Edits to a nanobody against a Legionella LuxR family transcriptional regulator

Target sequence: MKTEELLLLNHLEHLFELASVNVYSKDIKGCFMSSNQTMLEVNNIPSEQDILGATDYDLAWKEQAPALIKNDQEVIQTNKAKTYIEPVWLNGEQLHCYISHKRPLRTSLGKVIGVFGLSFLLEDENSFINTVNEITALSNSNLSKQIQDVGEQPFLRGRHLTKRQMDCLYYLVKGMTIKQIANTLNLSPKTVEHYLDAVKVKLKCRNRTELITTALQMPAIREQL

Starting nanobody, numbered sequentially along the chain: QVQLQESGGGLVQPGGSLRLSCAASGLTRGNYVMGWFRQAPGKEREFVAMIIWTSGTTDYADSVKGRFTISRDNGKNTVYLQMDSLKPEDTAVYYCAAIRGFTSDVDLPESYASWGQGTQVTVSS

Co-folded model of the target and the binder:
């Protein structure tokens, strides 16, 4: 086992405790080959021995198994890592949105044998990002970089906007001028400018063109348009 | 604990065929990587083939690709190695190996937790 992989494996337990991240692997038929404790607890499974060989149809989110498997198959067929938003119903009562990063699972000989996945609840974004930063300080692997890249997705950054910041952004995307937004929201134009400046910082945008382009990728904006 | 027992080795002429069997006992419900390795006299044990138990996904060392076929029978808990077009350089003791779950280093003997005692294959005129 390479030194970078060993170091990451030795610290995965710490990541799981801080961020409640599901870590798993499946073969090409969707049968689990590995799972961490967080995954077992969410699904009320007593031990890793009991999940090995099972599929998503055997888990608490079985009603969403077809969609999860479709995403797994896309990663396997394209041979490229991809990040998904995977909503699931746990016990039929609560909707949970997972951010899932999936990559082809390969042997040392290069054969794709399945999918490796990391997933975390959307509402735990900050805990996950903080934990990735700690692991990155202890690791020089591309895995740490890929975990950070999930945290930098535009839709995750947009979750930290206040109601007023989101309103200003929404009307800007609709093509309103600062003065028109101010009139609509009963604010001064200077206050609207301050809100949009804060939004640019939070979304890491240099100018209004980038801000509008980024906002169109956010479901909360696009679906209301 | 998984216990492995190979059989089916023997003497065969070049171009001939043999089928090795690896009977596994103690397999619990789950997923496994099963493999065949071989060791010629004076040489290190080398990877031959692997199979993932539940999916049936296989891979092979370049030296045997197209000539050897690994398979399994879930009902009998047995892994097979069909060896066709045998060559003198295939002469070795063949070992079955297993690990529960997954390892990325499928071609390293150290990655496997369970081993059989081996069966001799000799290819000579």
């Amino acid at each position: 086992m390479k030194t970078e992989e060993l170091l990451l494996l030795n610290h995965l337990e710490h990541l799981f405790e801080l961020a409640s991240v599901n870590v798993y692997s499946k073969d090409i038929k969707g049968c689990f080959m590995s799972s961490n404790q967080t995954m077992l607890e969410v699904n009320n499974i007593p031990s890793e021995q009991d999940i090995l060989g099972a599929t998503d149809y055997d888990l608490a989110w079985k009603e969403q198994a077809p969609a999860l498997i479709k995403n797994d198959q896309e990663v396997i067929q394209t041979n490229k890592a991809k990040t998904y938003i995977e909503p699931v119903w746990l016990n039929g009562e609560q909707l949970h949105c997972y951010i899932s990063h999936k990559r082809p699972l390969r042997t040392s000989l290069g054969k794709v044998i399945g999918v490796f996945g990391l997933s975390f609840l959307l509402e735990d974004e900050n805990s996950f990002i903080n934990t990735v930063n700690e692991i990155t300080a202890l690791s020089n692997s591309n895995l740490s970089k890929q975990i950070q890249d999930v945290g930098e997705q535009p839709f995750l950054r947009g979750r930290h906007l206040t109601k007023r910041q989101m309103d200003c952004l929404y009307y800007l995307v609709k093509g309103m001028t600062i003065k028109q937004i101010a009139n609509t929201l009963n604010l001064s134009p200077k206050t609207v400018e301050h809100y949009l400046d804060a939004v640019k910082v939070k979304l890491k945008c240099r100018n209004r063109t980038e801000l509008i382009t980024t906002a169109l990728q956010m479901p909360a904006i696009r679906e209301q348009l | 604990q998984v216990q492995l027992q190979e059989s089916g080795g023997g003497l065969v002429q070049p171009g001939g065929s043999l089928r090795l069997s690896c009977a596994a006992s103690g397999l619990t419900r789950g997923n496994y990587v099963m493999g065949w390795f071989r060791q010629a006299p004076g040489k290190e044990r080398e990877f031959v083939a692997m199979i993932i138990w539940t999916s049936g996904t296989t891979d092979y060392a370049d030296s045997v690709k197209g000539r050897f076929t690994i398979s399994r029978d879930n009902g009998k808990n047995t892994v097979y190695l069909q060896m066709d077009s045998l060559k003198p350089e295939d002469t070795a003791v063949y070992y079955c190996a297993a690990i529960r779950g997954f390892t990325s280093d499928v071609d390293l003997p150290e990655s496997y937790a369970s081993w059989g005692q081996g069966t001799q294959v000799t290819v000579s005129s």

All structures and effects on binding described here were computed, and none was measured in the laboratory.

1. R100→Q + D105→T, both in CDR3, gave a predicted gain over the starting design. The binder's R100 had hydrogen-bonded to the backbone of target Q49; glutamine lost that bond but still lay against target Q49 and L52. Binder residue 105 remained peripheral, grazing target S108 and no longer M1. The contacts did not explain the gain or assign it to either edit. Both were carried forward.

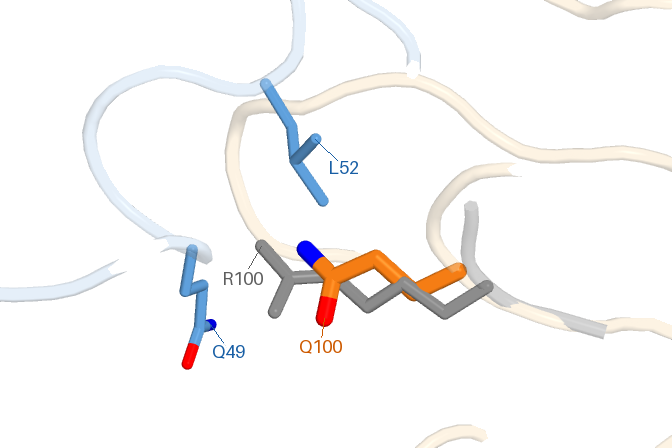
R100→Q beside target Q49 and L52, with the old side chain in gray, the new one in orange and target residues in blue. Here and below, any dashes link polar atoms that lie close in one sampled model; a bond that most other predictions lack is treated as absent in the text.

2. G30→R + D59→N produced a predicted loss against the best design so far. The binder adopted a different pose, in which the new CDR1 arginine only brushed target Q49 and L52. In CDR2, D59 had rested on target L109 and K111, whereas asparagine made only faint contact with T107, K111 and I113. That looser fit may have contributed, though neither edit was isolated. Both were dropped.

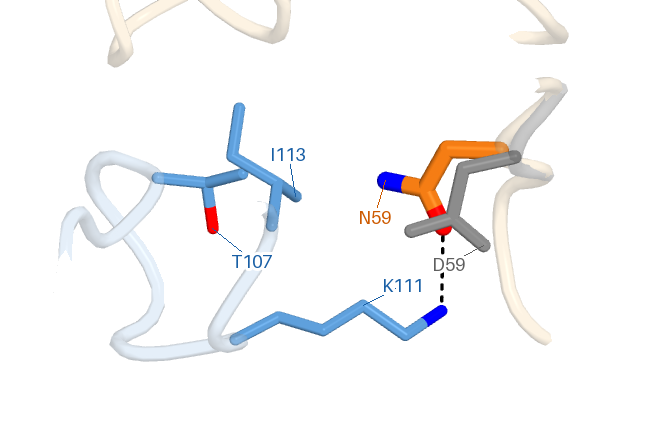
D59→N near target T107, K111 and I113, with the old binder laid onto the new pose.

3. I52→L, in CDR2, caused a large predicted loss and was rejected. Isoleucine had contacted both M33 and I113 of the target, while leucine kept only I113. Since the two side chains are equal in size and similarly hydrophobic, the position of the branch probably mattered for reaching M33.

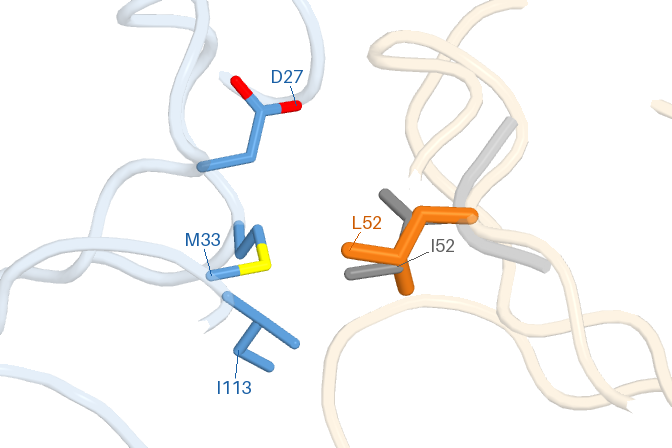
I52→L among target D27, M33 and I113.

4. A large predicted loss followed T58→I, also in CDR2. Threonine had only skimmed target K111, and isoleucine had no consistent target contact. Elsewhere, binder Q100 lost its contact with target Q49. These small differences hardly accounted for the size of the loss, although an indirect effect on loop shape was possible. Threonine was retained.

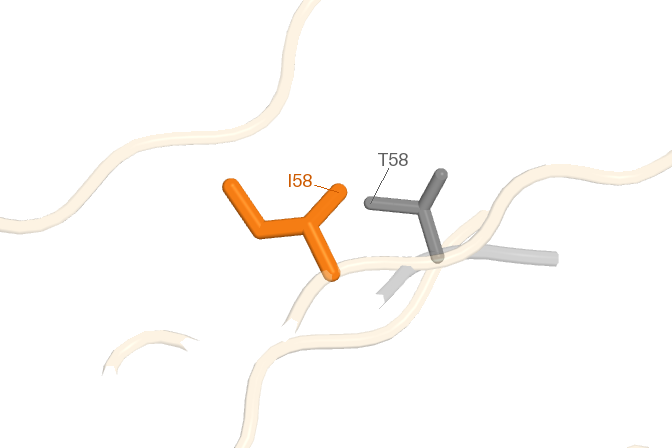
T58→I, with no target residue close enough to be drawn.

5. G101→V, in CDR3, brought a large predicted loss. Glycine had sat just within reach of target M33 and L52, and with valine the binder could not be placed reliably. A branched side chain may have lacked room there, or the loop may have needed a backbone conformation that glycine adopts more easily. The edit was discarded.

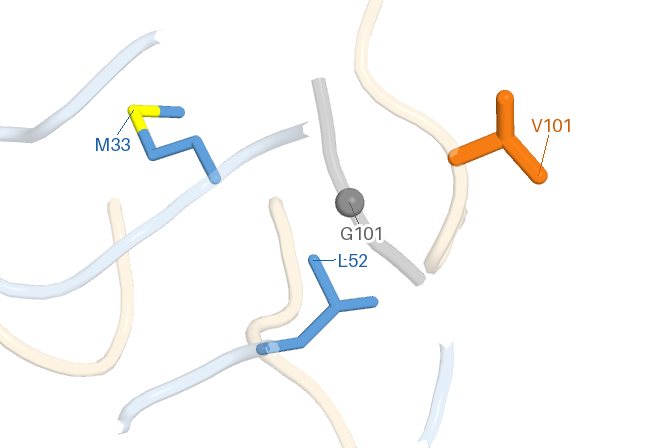
G101→V near target M33 and L52, with the variant laid onto the earlier design's pose.

6. For S55→T + V106→I, the result was a large predicted loss. Binder S55 in CDR2 had lain against target D27 and K29, and binder V106 in CDR3 against target T107 and L109. The candidate had no dependable binding pose. Each edit added a methyl group at an existing contact, so crowding at either site was plausible. Neither was kept.

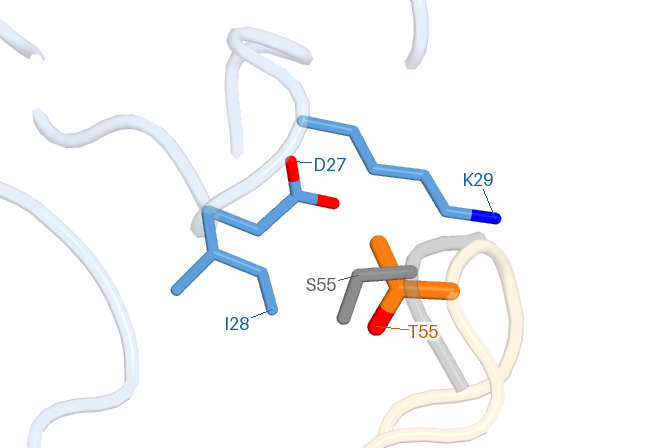
S55→T beside target D27, I28 and K29.

7. F102→L + L108→V, both in CDR3, led to a large predicted loss. Binder F102 had contacted target M33, L105 and I113 and shared a backbone hydrogen bond with M33. Leucine lost that bond and the I113 contact, while picking up target S34. Binder residue 108 made no sustained contact in either form. A new salt bridge between binder R29 and target D50 came alongside the loss of the Q100 contact with target Q49 and an S104 hydrogen bond to target S108. Removal of the aromatic ring was the likelier cause, but the edits were made, and rejected, together.

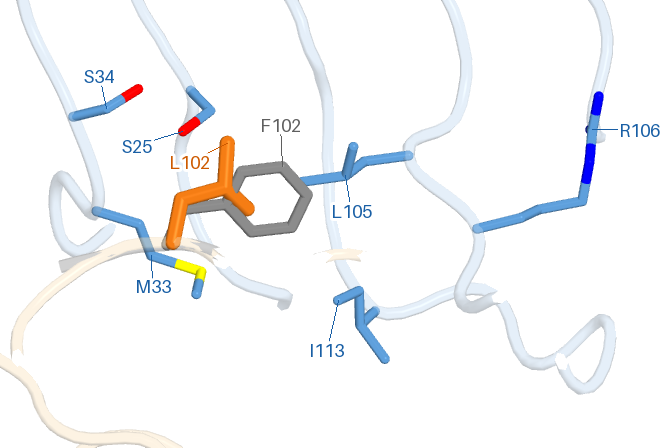
F102→L among target residues including M33, S34, L105 and I113.

8. G101→D + S104→M resulted in a large predicted loss, and both edits were set aside. Binder G101 had been close to target M33 and L52, and binder S104 had hydrogen-bonded to target S108 through its backbone. No trustworthy pose emerged for the candidate. This was consistent with the need for glycine suggested by candidate 5, although the longer methionine could also have disturbed CDR3.

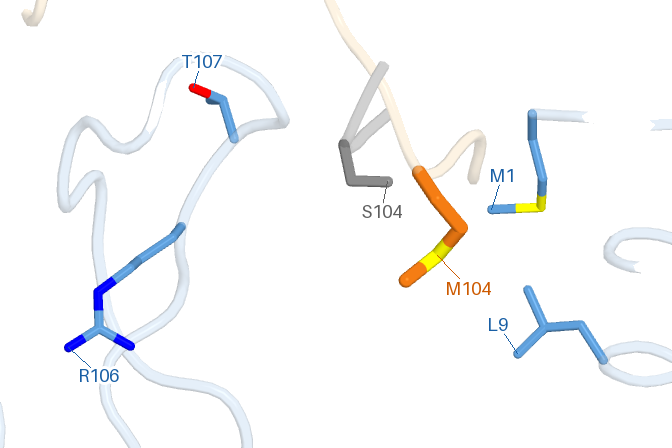
S104→M near target M1, L9, R106 and T107, with the variant laid onto the earlier design's pose.

9. D59→Y yielded a predicted gain. Aspartate had contacted target L109 and K111; in a shifted pose, tyrosine lay against target T107, K111 and I113. Its broad ring probably covered the nonpolar parts of these side chains better than a short carboxylate could. Binder S55 gained a hydrogen bond to target D27, and binder R29 and T54 reached target Q49 and L52, respectively. In exchange, binder N31 lost its bond to D27, and binder F47 and I52 left target L109 and I113. This candidate became the best design so far.

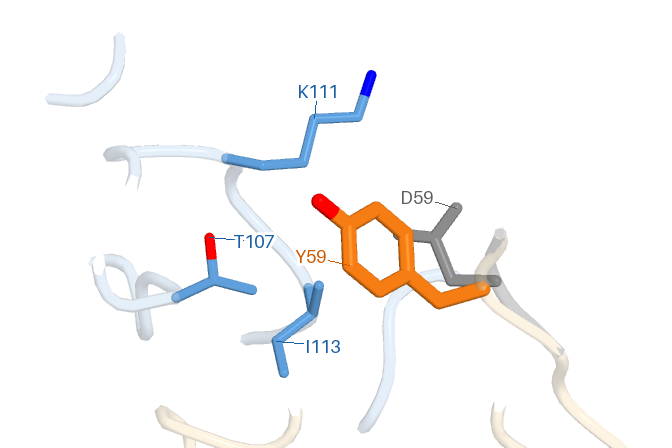
D59→Y beside target T107, K111 and I113, with the old binder laid onto the new pose.

10. With T54→I + G56→D, both in CDR2, there was a predicted gain. Threonine had contacted target L52, and isoleucine extended this to G53, while binder N31 lost its contact with L52. A larger hydrophobic side chain plausibly suited the neighboring leucine. Binder residue 56 only grazed target K29 before and after, so any benefit from its new negative charge was uncertain. The edits were not separated, and both were carried forward.

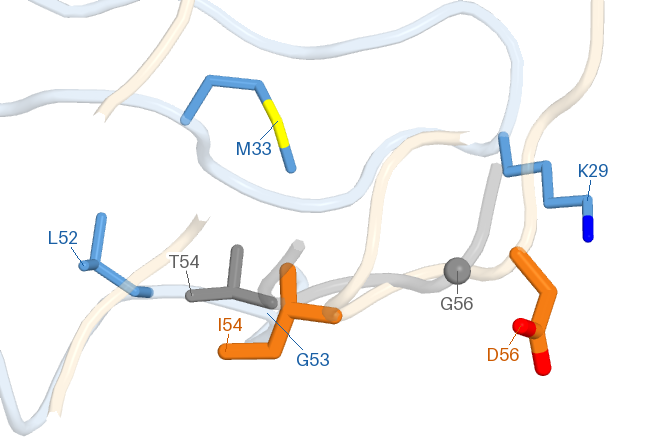
T54→I + G56→D near target K29, M33, L52 and G53.

11. Y59→E + S104→K incurred a large predicted loss. Binder Y59 had rested on target T107 and K111, while binder S104 now adjoined target L105 and R106 and hydrogen-bonded to the R106 backbone. The edited binder could not be positioned with confidence. Losing the ring or bringing a long, positive side chain near the target arginine could each have been responsible. Both edits were dropped.

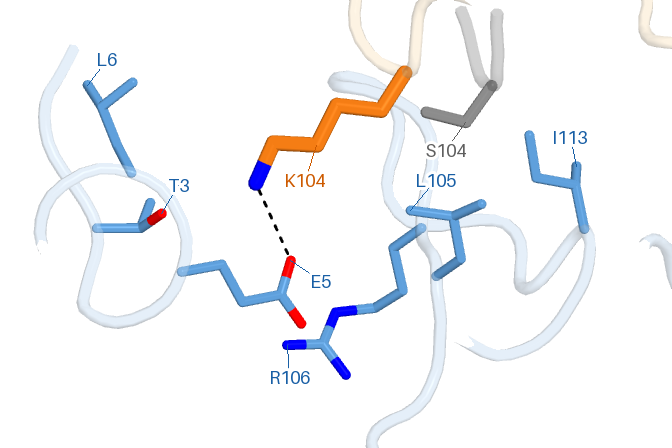
S104→K near target residues including L105, R106 and I113.

12. I54→T + Y59→D, which restored two starting residues, gave a predicted loss. The pose shifted and several original contacts returned: binder T54 and N31 hydrogen-bonded to target D27, F47 met target L109, and I52 met target I113. However, binder residue 54 left target L52 and G53, and residue 59 kept only target K111. Also lost were the salt bridge from binder R29 to target D50 and the bonds from binder S55 to target D27 and K29. The newer arrangement appeared preferable, and I54 and Y59 stayed.

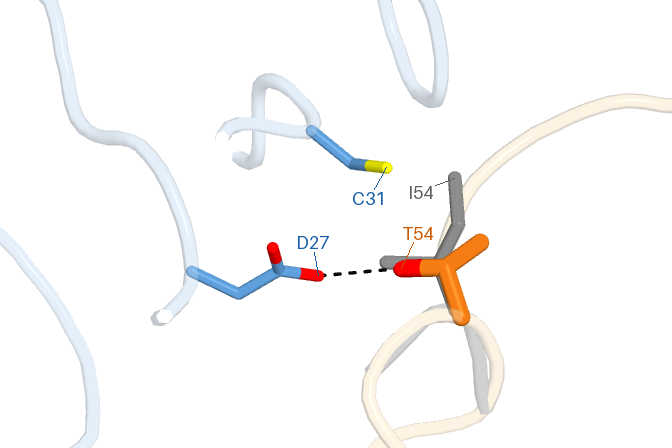
I54→T beside target D27 and C31, with the old binder laid onto the new pose.

13. R29→I, in CDR1, left predicted binding essentially unchanged. Isoleucine preserved the contact with target Q49 but could not form arginine's salt bridge with target D50. That ion pair may have been worth little, as is common for charges exposed to water. The best design so far kept its arginine.

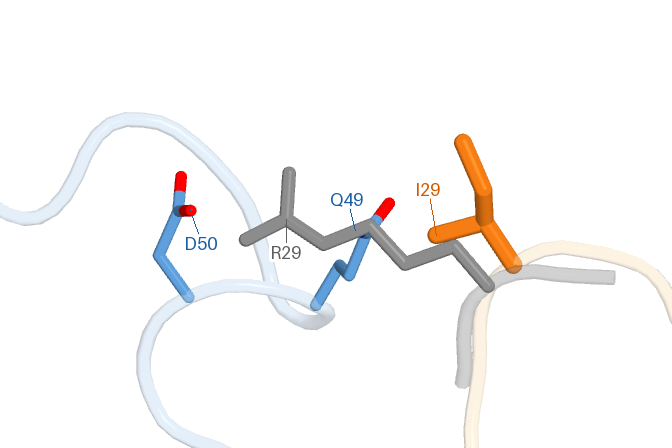
R29→I beside target Q49 and D50.

14. F102→T produced a large predicted loss and was not adopted. Both side chains contacted target M33, so the identity of the partner did not explain the result. The small, polar threonine presumably buried much less surface against the methionine than the phenyl ring had.

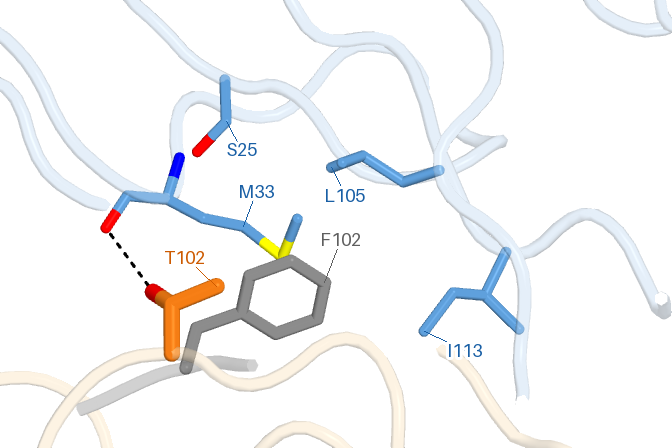
F102→T among target S25, M33, L105 and I113.

15. Q100→R made no appreciable difference to predicted binding. In the current pose, neither side chain at this CDR3 position maintained contact with the target, which probably explained the tolerance. This reversion did not settle which edit had helped candidate 1, because the pose had since moved. Glutamine remained.

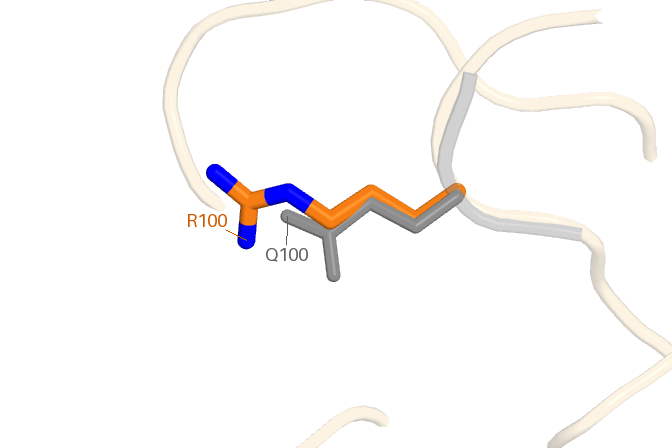
Q100→R, with no target residue near enough to be shown.

16. The outcome of F102→R was a large predicted loss. Phenylalanine had lain against target M33, and arginine left the binder without a reliable pose. Together with the threonine and leucine candidates, this suggested that the site needed a broad nonpolar ring and that a long, charged side chain was no substitute. The edit was rejected.

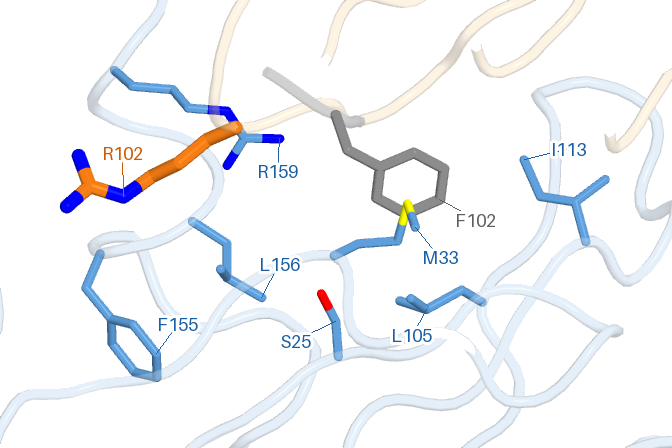
F102→R near target residues including M33, L105 and I113, with the variant laid onto the earlier design's pose.

The best design overall was candidate 10, carrying T54→I + G56→D + D59→Y + R100→Q + D105→T. It showed a large predicted gain over the start, and its interface was modelled with confidence.

Final sequence: QVQLQESGGGLVQPGGSLRLSCAASGLTRGNYVMGWFRQAPGKEREFVAMIIWISDTTYYADSVKGRFTISRDNGKNTVYLQMDSLKPEDTAVYYCAAIQGFTSTVDLPESYASWGQGTQVTVSS

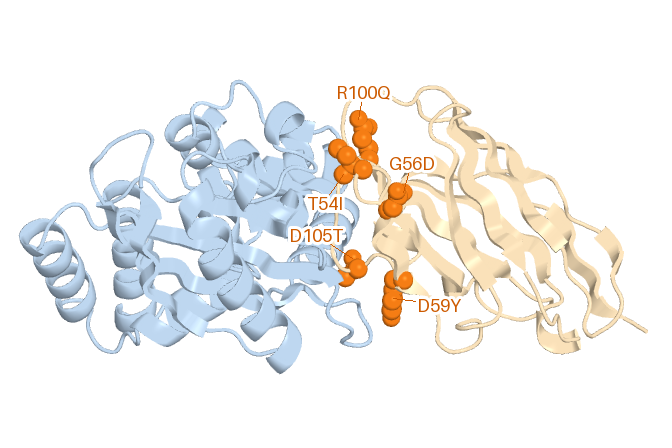
The whole final complex, with the target in pale blue, the binder in pale orange and side chains that differ from the start as orange spheres.

Against this target, the predictions favored nonpolar contacts of specific shape from CDR2 and CDR3. Target M33 was best met by an aromatic F102 and a beta-branched I52, and target T107 and K111 by the ring of Y59. Hydrophobic I54 lay against target L52 and G53, although its benefit was seen only in combination with other edits. Small polar binder residues supplied hydrogen bonds: S55 and T57 to target D27, S104 to the backbone of target R106, and D107 to target S108. Binder position 100 and the R29 salt bridge mattered little in the final pose. The predictions argued against replacing F102 with smaller or charged residues, adding a side chain at G101, or introducing leucine at 52 or isoleucine at 58. Enlarging binder S55, S104 or V106 was also disfavored, though only on the evidence of paired edits.